# Reading a minibinder's interface with an Lrp/AsnC regulator

The starting design is an 87-residue minibinder that lays its first strand alongside a strand of the target, an Lrp/AsnC family transcriptional regulator from Sporomusaceae. Its first helix rests against a target helix.

Target: MDEIDKQIVEILSKQGRLQWKELGEAVHLSGPAAAERVRRLEKQGIICGYKAVVDESKTGRATTALITIILSSGRHGEMQALLRSHPAVRESYRVSGDGCYWCRAAFSGQSELAAFLDELSKLGNYRLMLAVDAIR

Starting design: SSEILLELVREVDRIADEEGVPPLGITRRVNPDGSFELEVEFFHPKTGELLATNRLYAPNAGELRAAARRFRARLRGVVRAVRRAIQ

The predicted pose of the binder on its target:
């Protein structure tokens, strides 16, 4: 990646709906030249995709949980399958430590949260914290 | 064992739902030394201030049922006190 590519990635990480003309102006390229660089960054997998940044509280999923998990049984495959497939999980990582995971999940209420915690308890120990406010 | 902790978490969720005061922190551990921990934390919904904690500790499985009984005995009172503190 050259400096222009780095600038494009930085701009798009904050303004994903910028028009090609606007992007080109910001990095001192024509719109078509900026678009070609973006296409190449996408093909290379440097830009992995685009998505809306959503306020989940306004879509009926007002409960955000941040959860640290420590597996008790070495059931990594089952944990990763759960984190990968569960519709409430928004992001997840295997983190430093022995058998440690972290996830962020969004729930519509306590019933859905409780069901998720039941699944986690089968696999290990956890510490759940509910988000009070997002800081942006 | 771990079934007792699972039942306690379900009971916390049920009582908190009844009173409209969900806990914002839950820590569940079955430790390598054989001890059991459950900690439920209630925070003010606007400020994030810790208002109350209900804790279970049992040094081994033989002590777990008695610890669960003590946890249950305190739980409803703790939740109601939190509700009053928020209103």
């Amino acid at each position: 990646m050259d400096e222009i590519d780095k600038q494009i990635v930085e701009i798009l990480s904050k303004q994903g709906r910028l028009q090609w003309k606007e992007l080109g102006e910001a990095v001192h390229l024509s719109g078509p030249a900026a678009a070609e660089r973006v296409r190449r960054l996408e093909k290379q997998g440097i830009i992995c995709g685009y998505k809306a940044v959503v306020d989940e509280s306004k879509t009926g999923r007002a409960t955000t949980a941040l959860i640290t998990i420590i597996l008790s049984s070495g059931r990594h495959g089952e944990m990763q399958a759960l984190l990968r497939s569960h519709p409430a999980v928004r992001e997840s990582y295997r983190v430093s430590g022995d058998g440690c995971y972290w996830c962020r999940a969004a729930f519509s209420g306590q019933s859905e949260l409780a069901a998720f915690l039941d699944e986690l308890s089968k696999l290990g120990n956890y510490r759940l914290m509910l988000a009070v406010d997002a800081i942006r | 064992s771990s079934e007792i902790l699972l039942e306690l978490v379900r009971e916390v969720d049920r009582i908190a739902d009844e009173e409209g005061v969900p806990p914002l922190g839950i820590t569940r551990r079955v430790n390598p030394d054989g001890s059991f921990e459950l900690e439920v934390e209630f925070f003010h919904p606007k400020t994030g201030e810790l208002l109350a904690t209900n804790r279970l500790y049992a040094p081994n499985a033989g002590e777990l049922r008695a610890a669960a009984r003590r946890f249950r005995a305190r739980l409803r009172g703790v939740v109601r006190a939190v509700r009053r503190a928020i209103q």

Binder Leu24, Ile26 and Arg28 pair through their backbones with target Leu130, Leu128 and Tyr126, respectively. Salt bridges join binder Arg10 to target Asp118 and binder Glu41 to target Arg127.

All structures and effects here are computed predictions, and real binding may differ. Every change is made to the binder, building on the current lead, initially the starting design.

## p.Pro23Ile + p.Arg28Met

Does p.Pro23Ile + p.Arg28Met enhance predicted binding? No, it greatly reduces it. On the binder's strand, Pro23 only grazes target Leu130, whereas Arg28 lies against target Ser121 and Tyr126 and hydrogen-bonds to Gly124 and Asn125. Losing arginine is the likelier cause, but the changes come together and yield no reliable pose.

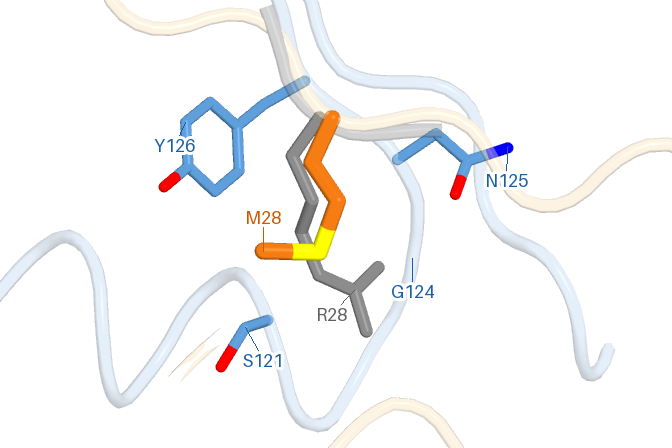
The p.Arg28Met change overlaid on the earlier pose, with the old side chain gray, the new orange, and target Ser121, Gly124, Asn125 and Tyr126 blue. The close-ups each come from a single predicted structure, whose polar contacts are dashed; the description keeps to bonds found in a majority of the models.

## p.Glu41Tyr

Is p.Glu41Tyr worth synthesizing for tighter binding? No, it is predicted to bind worse. Neutral tyrosine on the binder's second strand gives up the salt bridge to target Arg127 and finds no lasting contact. Binder Thr27 also loses its hydrogen bond to that arginine.

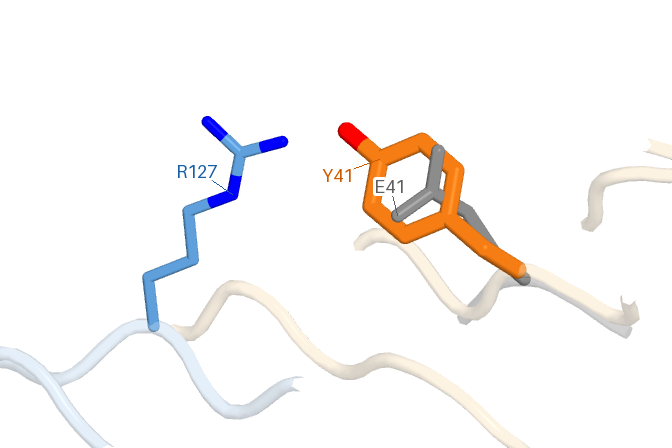
The p.Glu41Tyr change with target Arg127.

## p.Leu24Phe + p.Arg28Glu

Does p.Leu24Phe + p.Arg28Glu gain or lose affinity? It loses a great deal of predicted affinity, and its placement becomes uncertain. A bulkier ring replaces the leucine against target Leu130, while a shorter, negative side chain replaces the arginine against target Ser121 and Tyr126. Either could be responsible.

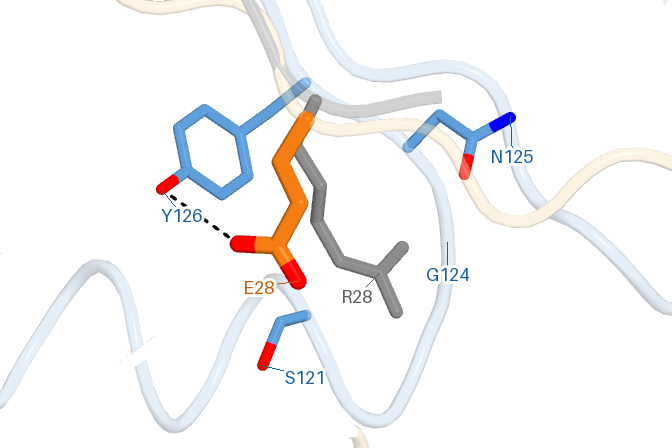
The p.Arg28Glu change with target Ser121, Gly124, Asn125 and Tyr126.

## p.Pro22Asn + p.Arg28Pro

Does p.Pro22Asn + p.Arg28Pro bind more tightly or more loosely than the current lead? Far more loosely in the prediction, with no dependable pose. Binder Pro22, in a loop, merely brushes target Gln110. Proline at binder position 28 lacks a backbone amide hydrogen, so it plausibly disrupts pairing with target Tyr126.

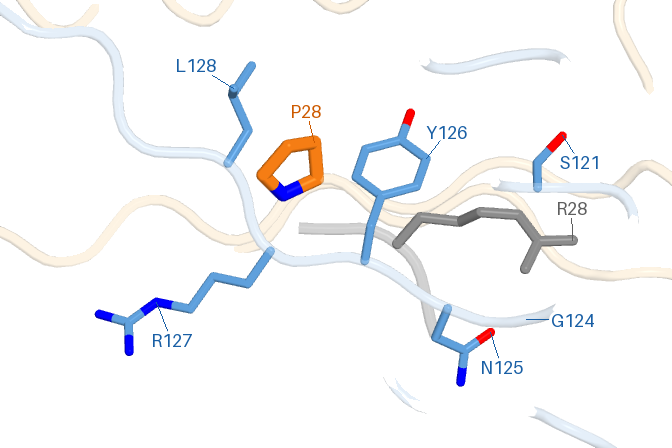
The p.Arg28Pro change with target Ser121 and Gly124 through Leu128.

## p.Asp13Asn + p.Ile26Lys

How does binding shift, if at all, with p.Asp13Asn + p.Ile26Lys? Computed binding shifts sharply downward, leaving the pose unresolved. The helix change removes a charge beside target Ala114. The strand change adds one where isoleucine meets target Tyr126 and Leu128, probably an uncomfortably nonpolar setting, though neither change is tested alone.

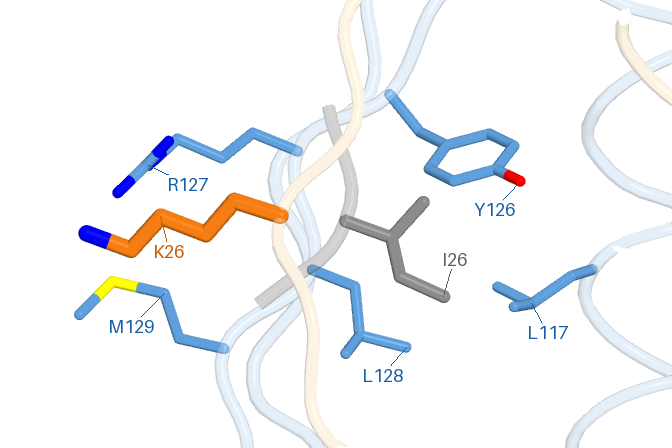
The p.Ile26Lys change overlaid on the earlier pose, with target Leu117, Tyr126 and Leu128.

## p.Val30Tyr

Does p.Val30Tyr strengthen the binder's hold? No, modelled binding gets much weaker. Binder Val30 hydrogen-bonds through its backbone to target Asn125, which tyrosine could also do. The large ring may crowd this end of the strand, but without a trustworthy pose the cause stays open.

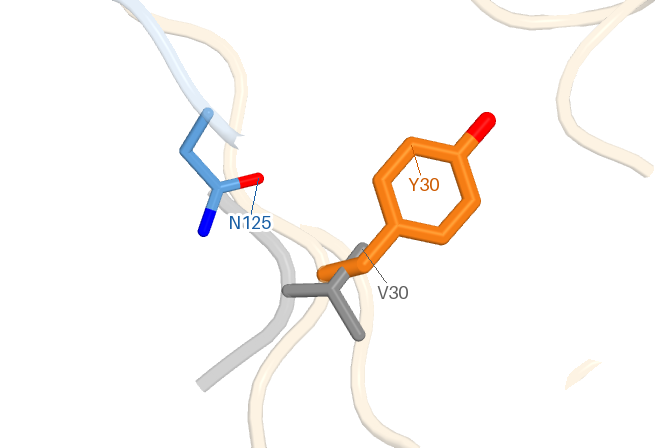
The p.Val30Tyr change with target Asn125.

## p.Arg28Ile + p.Arg29His

Does p.Arg28Ile + p.Arg29His enhance predicted binding? No, it reduces it, and the binder sits differently. Binder position 28 leaves target Ser121 and Tyr126 to pair and pack with Leu128, while binder position 29 moves from target Asn125 to Arg127. This suggests the strand slips into a less favorable alignment.

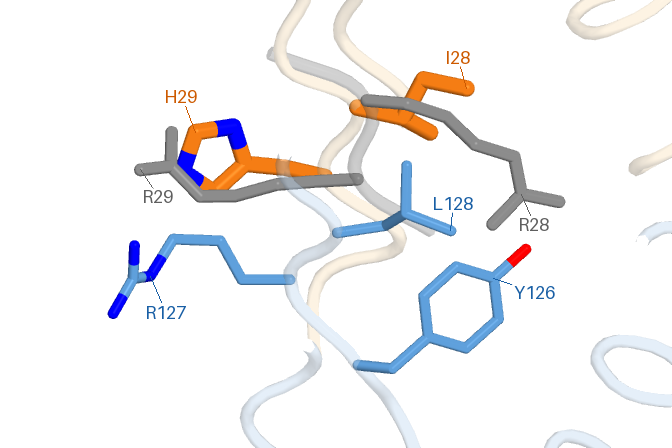
The p.Arg28Ile + p.Arg29His changes, with the old binder overlaid on the new pose beside target Tyr126, Arg127 and Leu128.

## p.Ile26Val

Is p.Ile26Val worth making if tighter binding is the goal? No, it is expected to bind worse, and its position is uncertain. Valine is just one carbon smaller than the isoleucine nestled against target Tyr126 and Leu128, so filling this space appears to matter as well as being nonpolar.

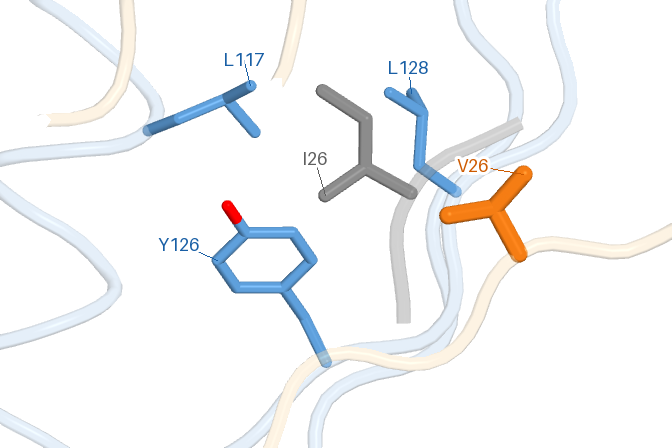
The p.Ile26Val change with target Leu117, Tyr126 and Leu128.

## p.Pro22Tyr + p.Ile26Gln

Does p.Pro22Tyr + p.Ile26Gln gain or lose affinity? Predicted affinity falls steeply, and no convincing pose emerges. Tyrosine enlarges a loop residue that hardly reaches target Gln110, while glutamine brings a polar amide to the site facing target Tyr126 and Leu128. The other changes at binder position 26 point to lost hydrophobic packing as a likely contributor.

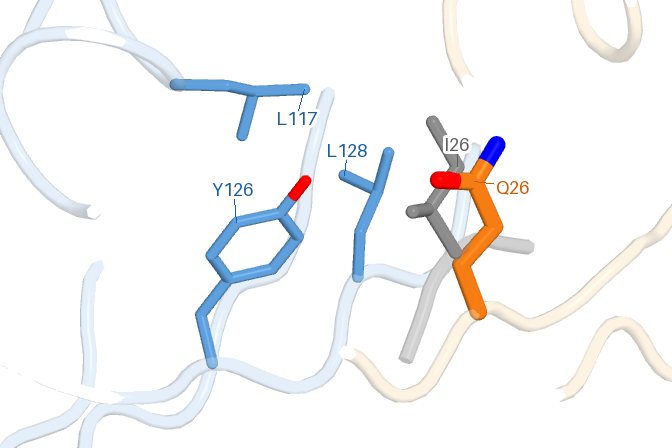
The p.Ile26Gln change with target Leu117, Tyr126 and Leu128.

## p.Lys46Val

Does p.Lys46Val bind more tightly or more loosely than the current lead? Neither; it is predicted to bind about as well. Binder Lys46 skims target Val132 from a loop, and valine makes no consistent contact, suggesting little is at stake here.

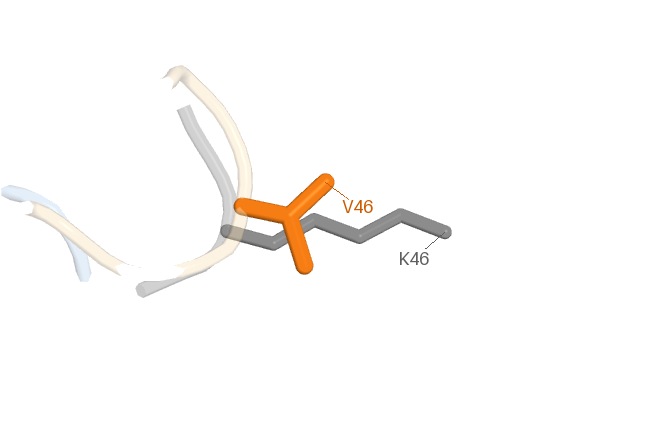
The p.Lys46Val change, with no target residue near enough to draw.

## p.Lys46Arg

How does binding shift, if at all, with p.Lys46Arg? Computed binding hardly shifts. Arginine keeps the charge but loses the faint touch on target Val132. The hydrogen bond from binder Thr27 to target Arg127 also disappears, so it may be dispensable. The starting design remains the current lead.

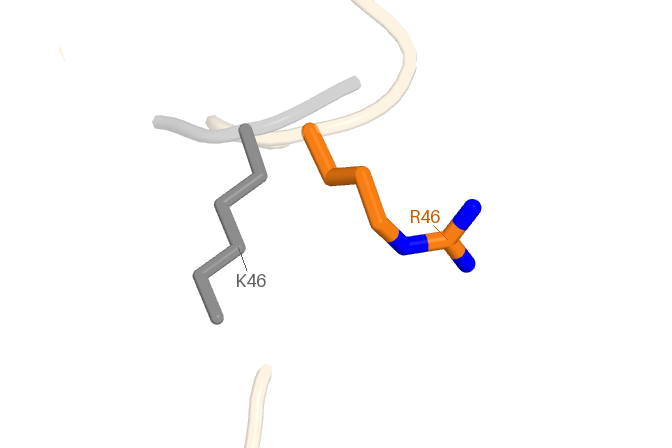
The p.Lys46Arg change, with no target residue within drawing range.

## p.Leu6Asp

Does p.Leu6Asp strengthen the binder's hold? Yes, it strengthens predicted binding, and this design becomes the current lead. The helix trades leucine's packing against target Asp118 for a hydrogen bond to target Ser121, and binder Asp17 gains contact with target Gln110.

However, binder Asp6 sits near the like charge of target Asp118, and binder Arg28 loses its hydrogen bonds to target Gly124 and Asn125. The contacts therefore explain the gain only partly.

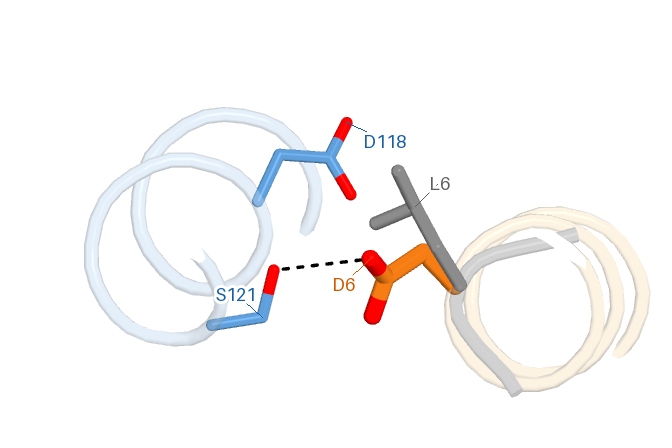
The p.Leu6Asp change with target Asp118 and Ser121.

## p.Pro23Ala + p.Gly25Thr

Does p.Pro23Ala + p.Gly25Thr enhance predicted binding? Yes, it does, and both changes carry forward. Binder Pro23, by now resting on target Leu130, becomes an alanine that just reaches target Val132. Binder Gly25 scarcely meets target Leu128, whereas threonine packs against target Met129. That packing and threonine's preference for strands may help, as may removing proline.

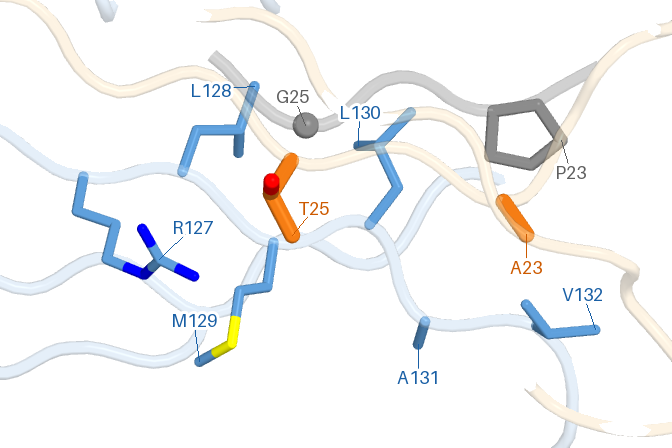
The p.Pro23Ala + p.Gly25Thr changes with target Arg127 through Val132.

## p.Arg28Ile

Is p.Arg28Ile alone worth synthesizing for tighter binding? No, it is predicted to bind far worse, with no settled pose. In the current lead, Arg28 still pairs with target Tyr126 and lies against both it and target Ser121. Short, branched isoleucine probably cannot reproduce that fit.

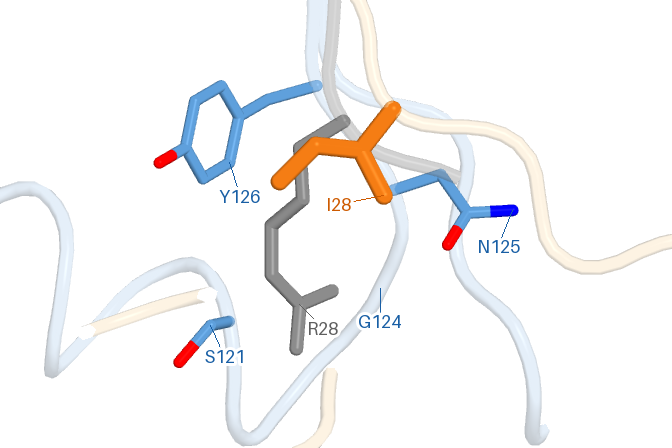
The p.Arg28Ile change overlaid on the earlier pose, with target Ser121, Gly124, Asn125 and Tyr126.

## p.Asp13Leu + p.Arg14Lys

Does p.Asp13Leu + p.Arg14Lys gain or lose affinity? It gains predicted affinity and becomes the current lead. Binder Asp13 makes only glancing contacts with the target helix, whereas leucine settles against target Leu113 and Ala114. This nonpolar match is the likelier contributor, since binder position 14 grazes target Gln110 either way, but neither change is isolated.

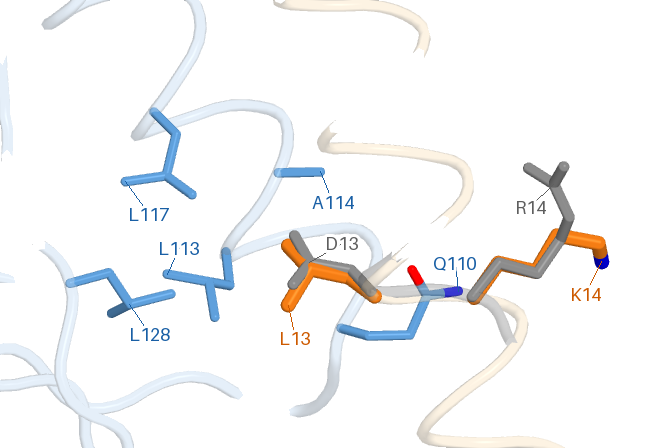
The p.Asp13Leu + p.Arg14Lys changes with target Gln110, Leu113, Ala114 and Leu117.

## p.Arg10Met + p.Leu13His

Does p.Arg10Met + p.Leu13His bind more tightly or more loosely than the current lead? More loosely in the prediction, so neither change is kept. Methionine contacts target Gln110, Leu113 and Ala114 but forfeits the salt bridge to Asp118. The more polar histidine leaves target Ala114 and meets Gln110, Leu113 and Leu130.

Binder Lys14 replaces Asp17 against target Gln110, and binder Ile26 loses its packing with target Leu128. The new contacts apparently do not repay these losses.

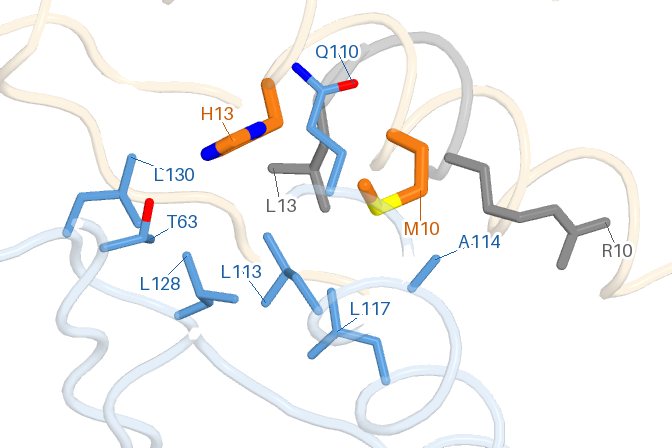
The p.Arg10Met + p.Leu13His changes with target Gln110, Leu113, Ala114, Leu128 and Leu130.

## The resulting design and what the target favors

The best design overall carries p.Leu6Asp + p.Asp13Leu + p.Arg14Lys + p.Pro23Ala + p.Gly25Thr. It is predicted to bind far better than the start, with a confidently modelled interface.

Final design: SSEILDELVREVLKIADEEGVPALTITRRVNPDGSFELEVEFFHPKTGELLATNRLYAPNAGELRAAARRFRARLRGVVRAVRRAIQ

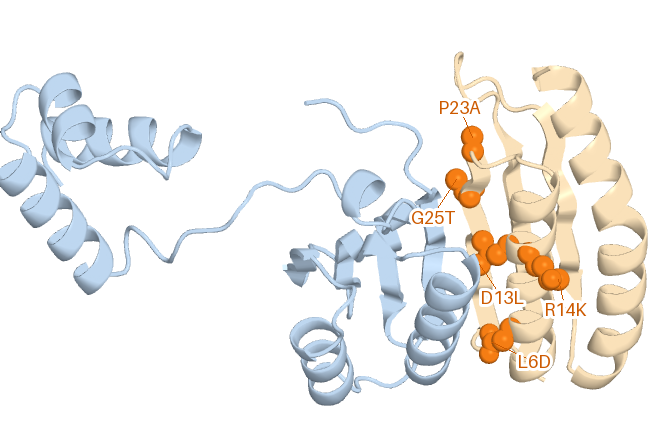
The final complex, with the target pale blue, the binder pale orange and side chains that differ from the start as orange spheres.

The predictions favor a binder strand paired along target Asn125 to Leu130. It carries nonpolar Leu24 and Ile26 against the target's leucines, Thr25 against target Met129, long Arg28 against target Ser121 and Tyr126, and compact Val30. Nearby, acidic binder Glu41 complements target Arg127.

On the binder's helix, they favor a hydrogen-bonding Asp6 near target Ser121, positive Arg10 opposite target Asp118, and nonpolar Leu13 against target Leu113 and Ala114. Support for binder positions 10, 13, 24 and 25 comes only from paired changes.

The predictions disfavor replacing binder Arg28, making position 26 smaller or polar, and putting tyrosine at position 30 or 41. Binder loop position 46 appears to matter little.